# Mutating a minibinder against a DUF2513 protein

The target, a DUF2513 domain-containing protein from Sphingomonadaceae: MRRDSDLIRAILLAIENEDRCEVLRMPDINGYDDETVHFHARLLVEKGFLKTYFPDRAGRQPWTCIRLTWEGYDFLDAIRDPVVWRWVKHSAAKVGSWSIETLAAIAKSMILAKVEALGLTA

The starting design, a 70-residue minibinder: SEKEKRKRELEKELAYFEKFARNYKKAVEYYKGLDGGGEEAKKKIKIFSNELKNANELIKDIRRELAALN

Predicted structure:
Amino acid sequence: MRRDSDLIRAILLAIENEDRCEVLRMPDINGYDDETVHFHARLLVEKGFLKTYFPDRAGRQPWTCIRLTWEGYDFLDAIRDPVVWRWVKHSAAKVGSWSIETLAAIAKSMILAKVEALGLTA
Amino acid sequence: SEKEKRKRELEKELAYFEKFARNYKKAVEYYKGLDGGGEEAKKKIKIFSNELKNANELIKDIRRELAALN
């Protein structure tokens, strides 16, 4: 199963948008089946963007007590804005890299360059 | 309708990136106009010129998507 960057962003947004600081089960993501969502969520846990306290215990509730980590929040903050995300995807396609590090670097570079350009035109 | 919603989204993105491109064009002109700008100005020109080129390509893509909705 290939990584889907849009799904990665959607999962992080969905977990952040819950009423509680902990999500008791993985949210449903429109347009994706549970197998695909769980595959990406496990990658996000391995990356350190999500944390769950009871992964694989008993094998039937791998998503109990799900939350974003500091690193997960920092990454989501970089790509949250839809126009930033459109720019990031466009730029990632051009450079041919979809790694998390590349996506975050593009988003940060866009923000810093925009701030500089605005300072020159003010 | 979904078509009208998508059109309005694309129009907002287009306006955003058109402003983005105008600001980056001004930044390129600013650094090109610096007397004795040196290596730092050359780096800024390269960065902003590359970002301007990417923005113009994205604007063309958005305009193509808008045209396809008509």
């Amino acid at each position: 199963m290939r990584r889907d960057s849009d799904l990665i962003r959607a999962i992080l947004l969905a977990i952040e948008n819950e009423d509680r600081c902990e999500v008791l089960r993985m949210p449903d993501i429109n347009g994706y089946d549970d197998e695909t969502v769980h595959f990406h969520a496990r990658l996000l846990v391995e990356k350190g963007f999500l944390k769950t306290y009871f992964p694989d215990r008993a094998g039937r509730q791998p998503w109990t007590c799900i939350r974003l980590t500091w690193e997960g929040y920092d990454f989501l903050d970089a790509i949250r804005d839809p126009v930033v995300w459109r720019w990031v995807k466009h730029s990632a396609a051009k450079v041919g890299s979809w790694s998390i590090e590349t996506l975050a670097a593009i988003a940060k570079s866009m923000i810093l360059a925009k701030v500089e350009a605005l300072g020159l035109t003010a | 309708s979904e078509k009208e919603k998508r059109k309005r989204e694309l129009e907002k993105e287009l306006a955003y990136f058109e402003k983005f491109a105008r600001n980056y064009k001004k930044a390129v002109e600013y650094y090109k106009g610096l007397d004795g700008g040196g290596e730092e100005a050359k780096k800024k020109i390269k960065i902003f010129s590359n970002e301007l080129k990417n923005a113009n390509e994205l604007i063309k893509d958005i305009r193509r998507e808008l045209a396809a909705l008509n």

The target site is helical. At one end, Val83, Trp87 and Met110 offer nonpolar surface near Arg86, His90 and Lys94. At the other, Ala113, Ala117, Leu118 and Leu120 lie near Lys114 and Glu116. Two binder helices cover this surface.

All structures and outcomes here are computed predictions, not laboratory measurements. Each design mutates the incumbent, the best binder so far, and a mutation is carried forward only if its design takes that place.

## Phe48→Asn

Binder Phe48, in helix 2, rests on target Ala113, Glu116 and Ala117. What does asparagine do here?

Result: The modelled interaction gets much weaker. Asn48 makes no lasting contact, and binder Tyr24 loses target Lys114 and Ala117. A small polar group probably cannot cover the alanines as the ring does.

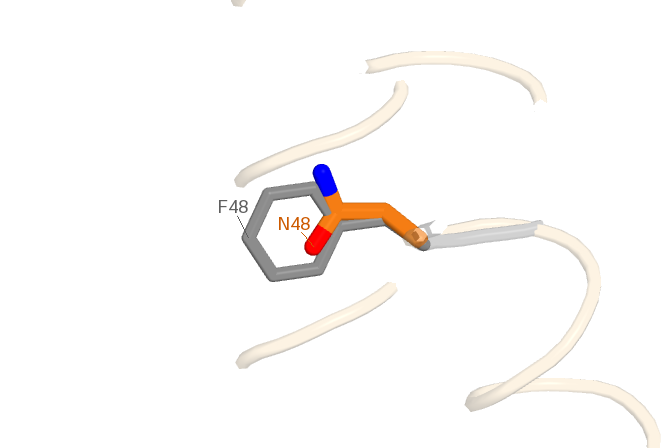
Phe48→Asn, old binder overlaid on the new pose: old side chain gray, new orange, and target residues, elsewhere blue, too distant to draw. The close-ups each come from a single predicted structure, whose polar contacts are dashed; a bond that most other predictions lack is treated as absent in the text.

## Leu58→Arg

Binder Leu58, in helix 2, sits against target Arg86, Trp87 and His90. How does arginine fare?

Result: It is predicted to be highly deleterious. No reliable binding arrangement emerges, plausibly because a positive charge lands beside target Arg86.

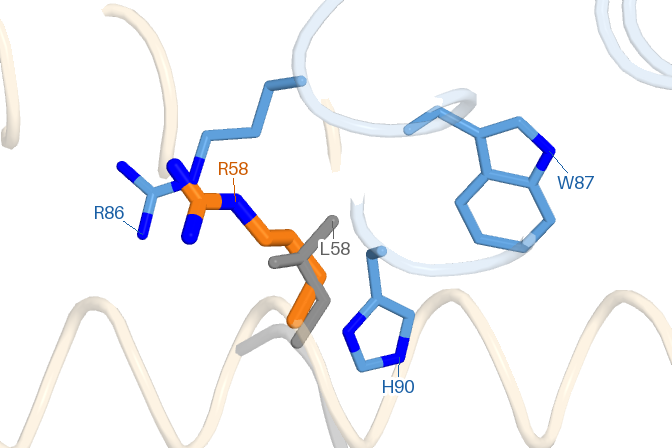
Leu58→Arg overlaid on the incumbent's pose, with target Arg86, Trp87 and His90.

## Leu58→Phe

What if the same leucine, against target Arg86, Trp87 and His90, becomes phenylalanine?

Result: This design is far less likely to bind, by the model. Its placement is uncertain, suggesting that shape matters here as well as nonpolar character.

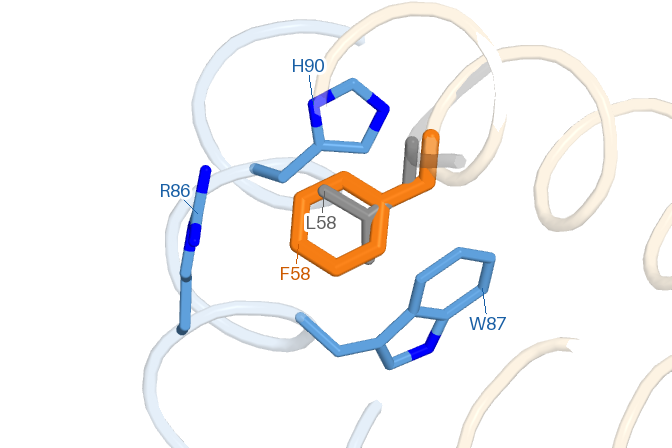
Leu58→Phe with target Arg86, Trp87 and His90.

## Ala27→Trp

Binder Ala27, in helix 1, only grazes target Ala117 and Leu120. What follows from a much larger side chain?

Result: The mutation is predicted to impair binding. Trp27 reaches target Ala117, Gly119 and Thr121, but binder Tyr24 loses target Lys114, and binder Lys26 loses target Thr121. The bulk seems to displace its neighbours' contacts.

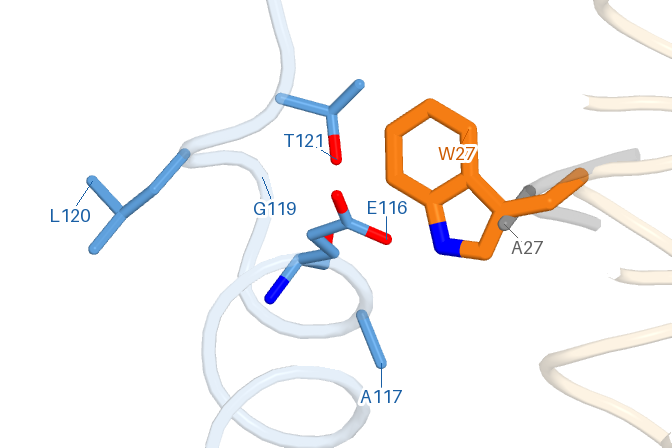
Ala27→Trp with target Glu116, Ala117, Gly119, Leu120 and Thr121.

## Ala55→Glu

Binder Ala55, in helix 2, lightly brushes target Trp87. How does glutamate compare?

Result: The modelled interaction weakens. Glu55 lies against target Trp87, while binder Phe20 shifts from target Trp87 and Met110 to Lys114 and Leu118. Binder Phe17 also loses the tryptophan, so the acid probably disrupts a nonpolar cluster.

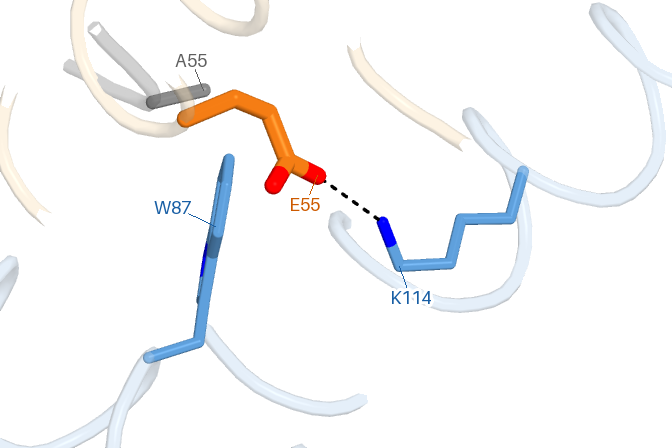
Ala55→Glu with target Trp87 and Lys114.

## Phe17→Arg

Binder Phe17, in helix 1, covers target Val83 and Trp87. What happens with arginine?

Result: Binding is predicted to be severely impaired. The model cannot place the binder with confidence, probably because this greasy patch offers nothing to offset burying a charge.

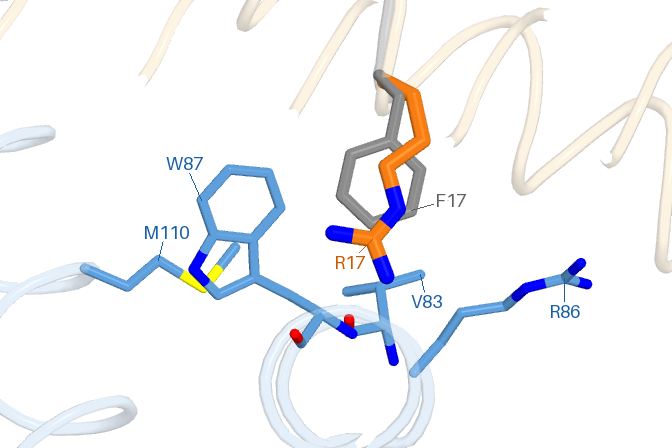
Phe17→Arg overlaid on the incumbent's pose, with target Val83, Arg86, Trp87 and Met110.

## Glu13→Ile

Binder Glu13, in helix 1, touches target Val83 and forms a salt bridge with Arg86. What does isoleucine do?

Result: By the model, the design is much less likely to bind. No dependable complex appears, and the loss of the charge pair is a plausible cause.

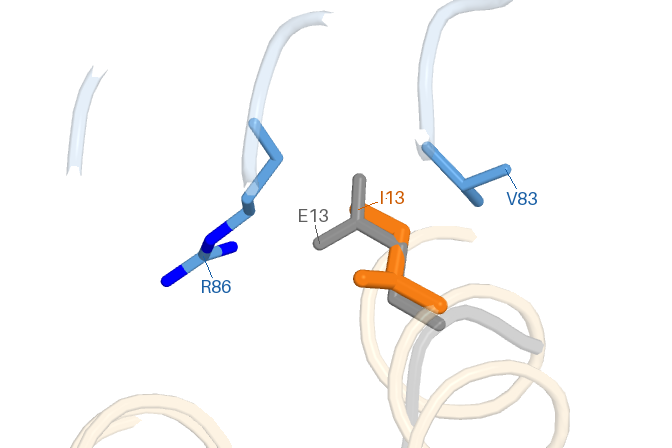
Glu13→Ile overlaid on the incumbent's pose, with target Val83 and Arg86.

## Asn54→Tyr

Binder Asn54, in helix 2, meets target Trp87 and Lys94. How does tyrosine fare?

Result: It is predicted to be deleterious. Tyr54 keeps those partners and adds target His90 and Ser91, so the contacts do not explain the decline.

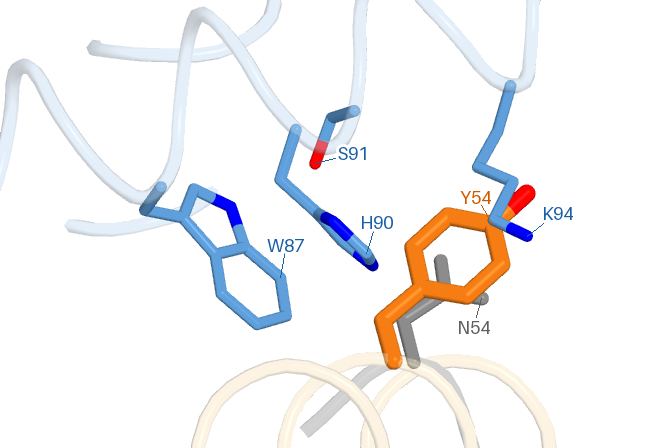
Asn54→Tyr with target Trp87, His90, Ser91 and Lys94.

## Leu58→Ala

What if binder Leu58, against target Arg86, Trp87 and His90, is shortened to alanine?

Result: The modelled interaction becomes far weaker. The binder finds no convincing position; a methyl group presumably leaves empty the space that leucine fills.

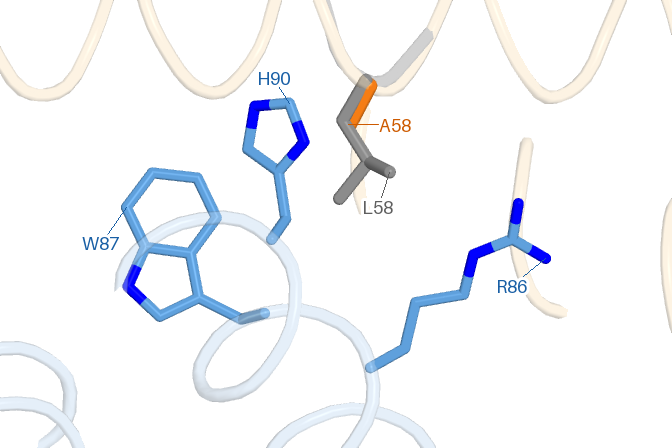
Leu58→Ala overlaid on the incumbent's pose, with target Arg86, Trp87 and His90.

## Ile47→Lys

Binder Ile47, in helix 2, has no persistent contact with the target. What does lysine do here?

Result: The mutation is predicted to improve binding, and this design becomes the incumbent. Lys47 forms a salt bridge with target Glu116. Its length and charge probably add an attraction without costing an existing contact.

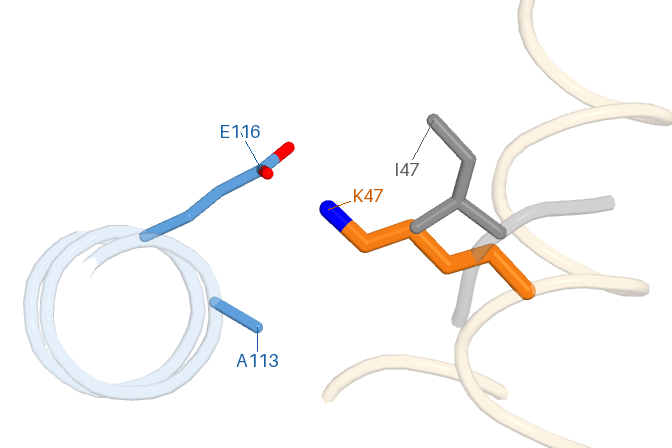
Ile47→Lys with target Ala113 and Glu116.

## Tyr30→Met

Binder Tyr30, in helix 1, leans on target Leu120. How does methionine compare?

Result: This design is less likely to bind, by the model. Met30 still meets the leucine, but binder Tyr31 loses its hydrogen bond to target Glu116. The rigid ring may help hold this end in position.

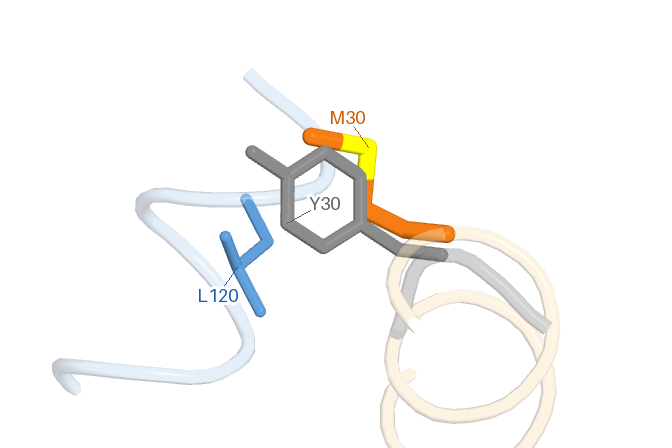
Tyr30→Met with target Leu120.

## Lys44→Thr

Binder Lys44, in helix 2, lies along target Glu116 and pairs with its charge. What happens with threonine?

Result: The mutation is predicted to be strongly deleterious. Thr44 keeps no stable contact, and binder Tyr24, Tyr31 and Glu51 lose contacts with target Lys114, Glu116 and Trp87, respectively. Lys44 appears to be an anchor that Lys47 cannot replace.

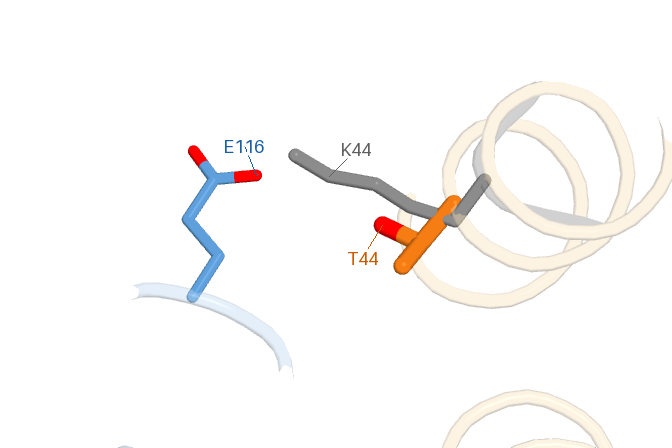
Lys44→Thr with target Glu116.

## Glu13→Tyr

What if binder Glu13, which touches target Val83 and pairs with Arg86, becomes tyrosine?

Result: The change is predicted to impair binding greatly. The complex has no trustworthy geometry, suggesting that an aromatic ring is no substitute for the salt bridge.

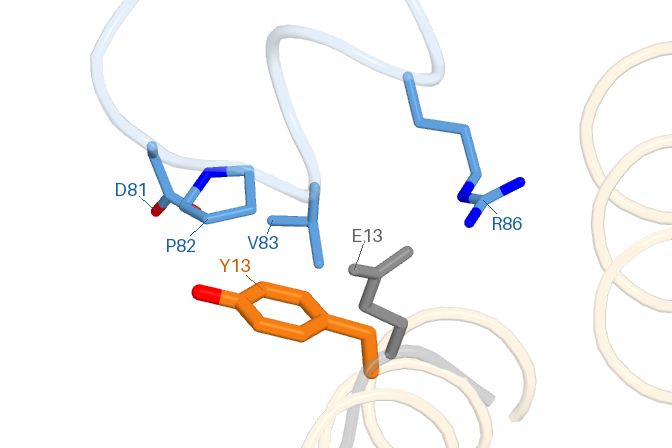
Glu13→Tyr overlaid on the incumbent's pose, with target Asp81, Pro82, Val83 and Arg86.

## Asn54→Trp

In the incumbent, Asn54 touches target Trp87, His90 and Lys94, hydrogen bonding to the last. How does tryptophan fare?

Result: It is predicted to be neutral, and the incumbent stays. Trp54 adds contact with target Ser91 and a hydrogen bond from its backbone to His90. Losing the hydrogen bond to target Lys94 and binder Lys47's salt bridge may cancel these gains.

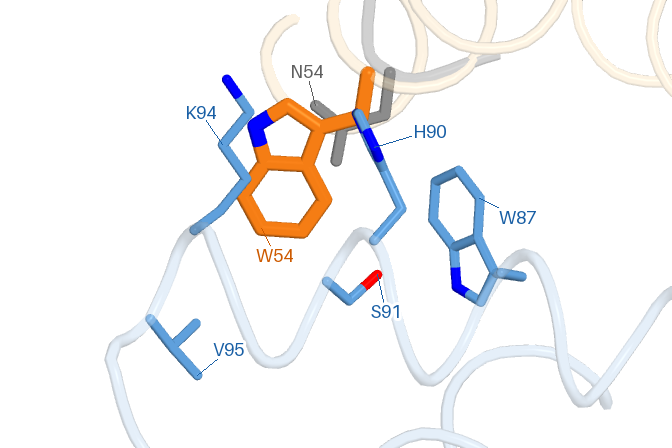
Asn54→Trp with target Trp87, His90, Ser91, Lys94 and Val95.

## Glu13→Gln

Binder Glu13 still meets target Val83 and Arg86. What does glutamine, similar in shape but uncharged, do?

Result: The modelled interaction gets weaker. Gln13 keeps both partners, with a hydrogen bond replacing the salt bridge. The decline is milder than with isoleucine or tyrosine, suggesting that polar shape helps and charge helps further.

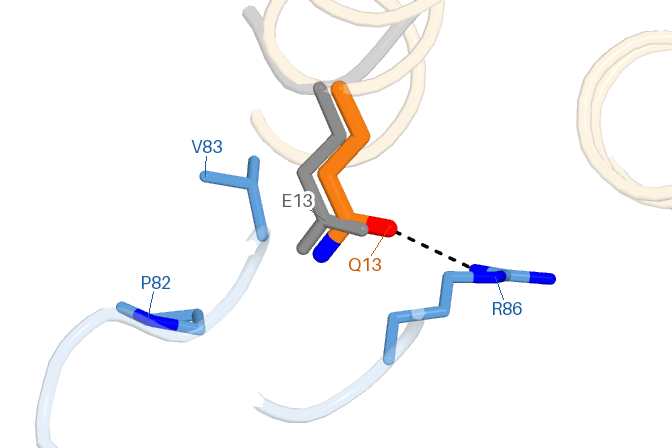
Glu13→Gln with target Pro82, Val83 and Arg86.

## Tyr31→His

Binder Tyr31, in helix 1, hydrogen bonds to target Glu116 and touches Leu120. How does histidine compare?

Result: Binding is predicted to be impaired. His31 holds neither partner, and binder Lys44 no longer nestles against the glutamate, though their salt bridge remains. The smaller ring probably lacks the reach.

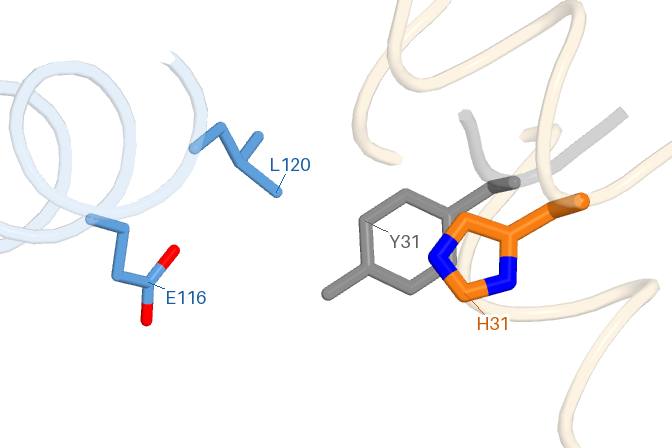
Tyr31→His with target Glu116 and Leu120.

## Phe20→Met

Binder Phe20, in helix 1, presses against target Trp87 and Met110. What happens with methionine?

Result: The modelled interaction gets stronger, and this design, retaining Lys47, becomes the incumbent. Met20 has the same partners, so contacts alone do not explain the gain; its flexible chain may fit them better.

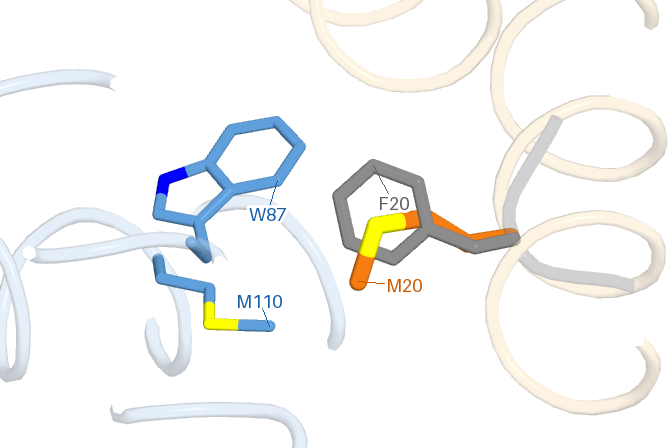
Phe20→Met with target Trp87 and Met110.

## Asn23→Leu

Binder Asn23, in helix 1, skims target Ala117 and Leu118. What does leucine do here?

Result: Predicted binding is essentially unchanged, so the incumbent stays. Leu23 settles against target Lys114, Ala117 and Leu118, and it is unclear why this extra contact brings no gain.

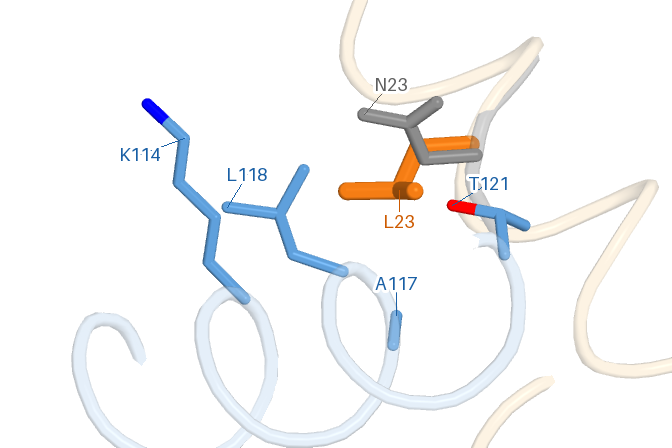
Asn23→Leu with target Lys114, Ala117, Leu118 and Thr121.

## What this target wants

The best design carries Phe20→Met + Ile47→Lys: SEKEKRKRELEKELAYFEKMARNYKKAVEYYKGLDGGGEEAKKKIKKFSNELKNANELIKDIRRELAALN

By the model, it is far more likely to bind than the starting design, and its interface is predicted with confidence.

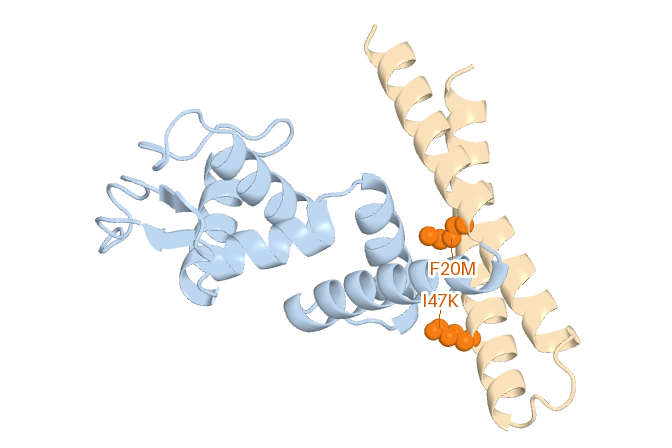
The final complex, target pale blue and binder pale orange, with Phe20→Met + Ile47→Lys as orange spheres.

Around target Trp87, the predictions favor well-fitted nonpolar side chains on the binder: Phe17, methionine over phenylalanine at position 20, and leucine at 58, where smaller, aromatic and charged replacements all fare much worse. Across target Ala117 and Leu120, they favor the binder's aromatic Phe48, Tyr30 and Tyr31. Binder Tyr24 also sits here and hydrogen bonds to the backbone of target Lys114, though no mutation tests it.

The predictions also favor complementary charges: binder Glu13 facing target Arg86, and binder Lys44 and Lys47 facing target Glu116. They disfavor removing those pairs, putting charge at binder positions 17, 55 or 58, and crowding position 27 with tryptophan. More contact is not enough by itself, since larger side chains at position 54 and leucine at 23 touch more of the target without improving predicted binding.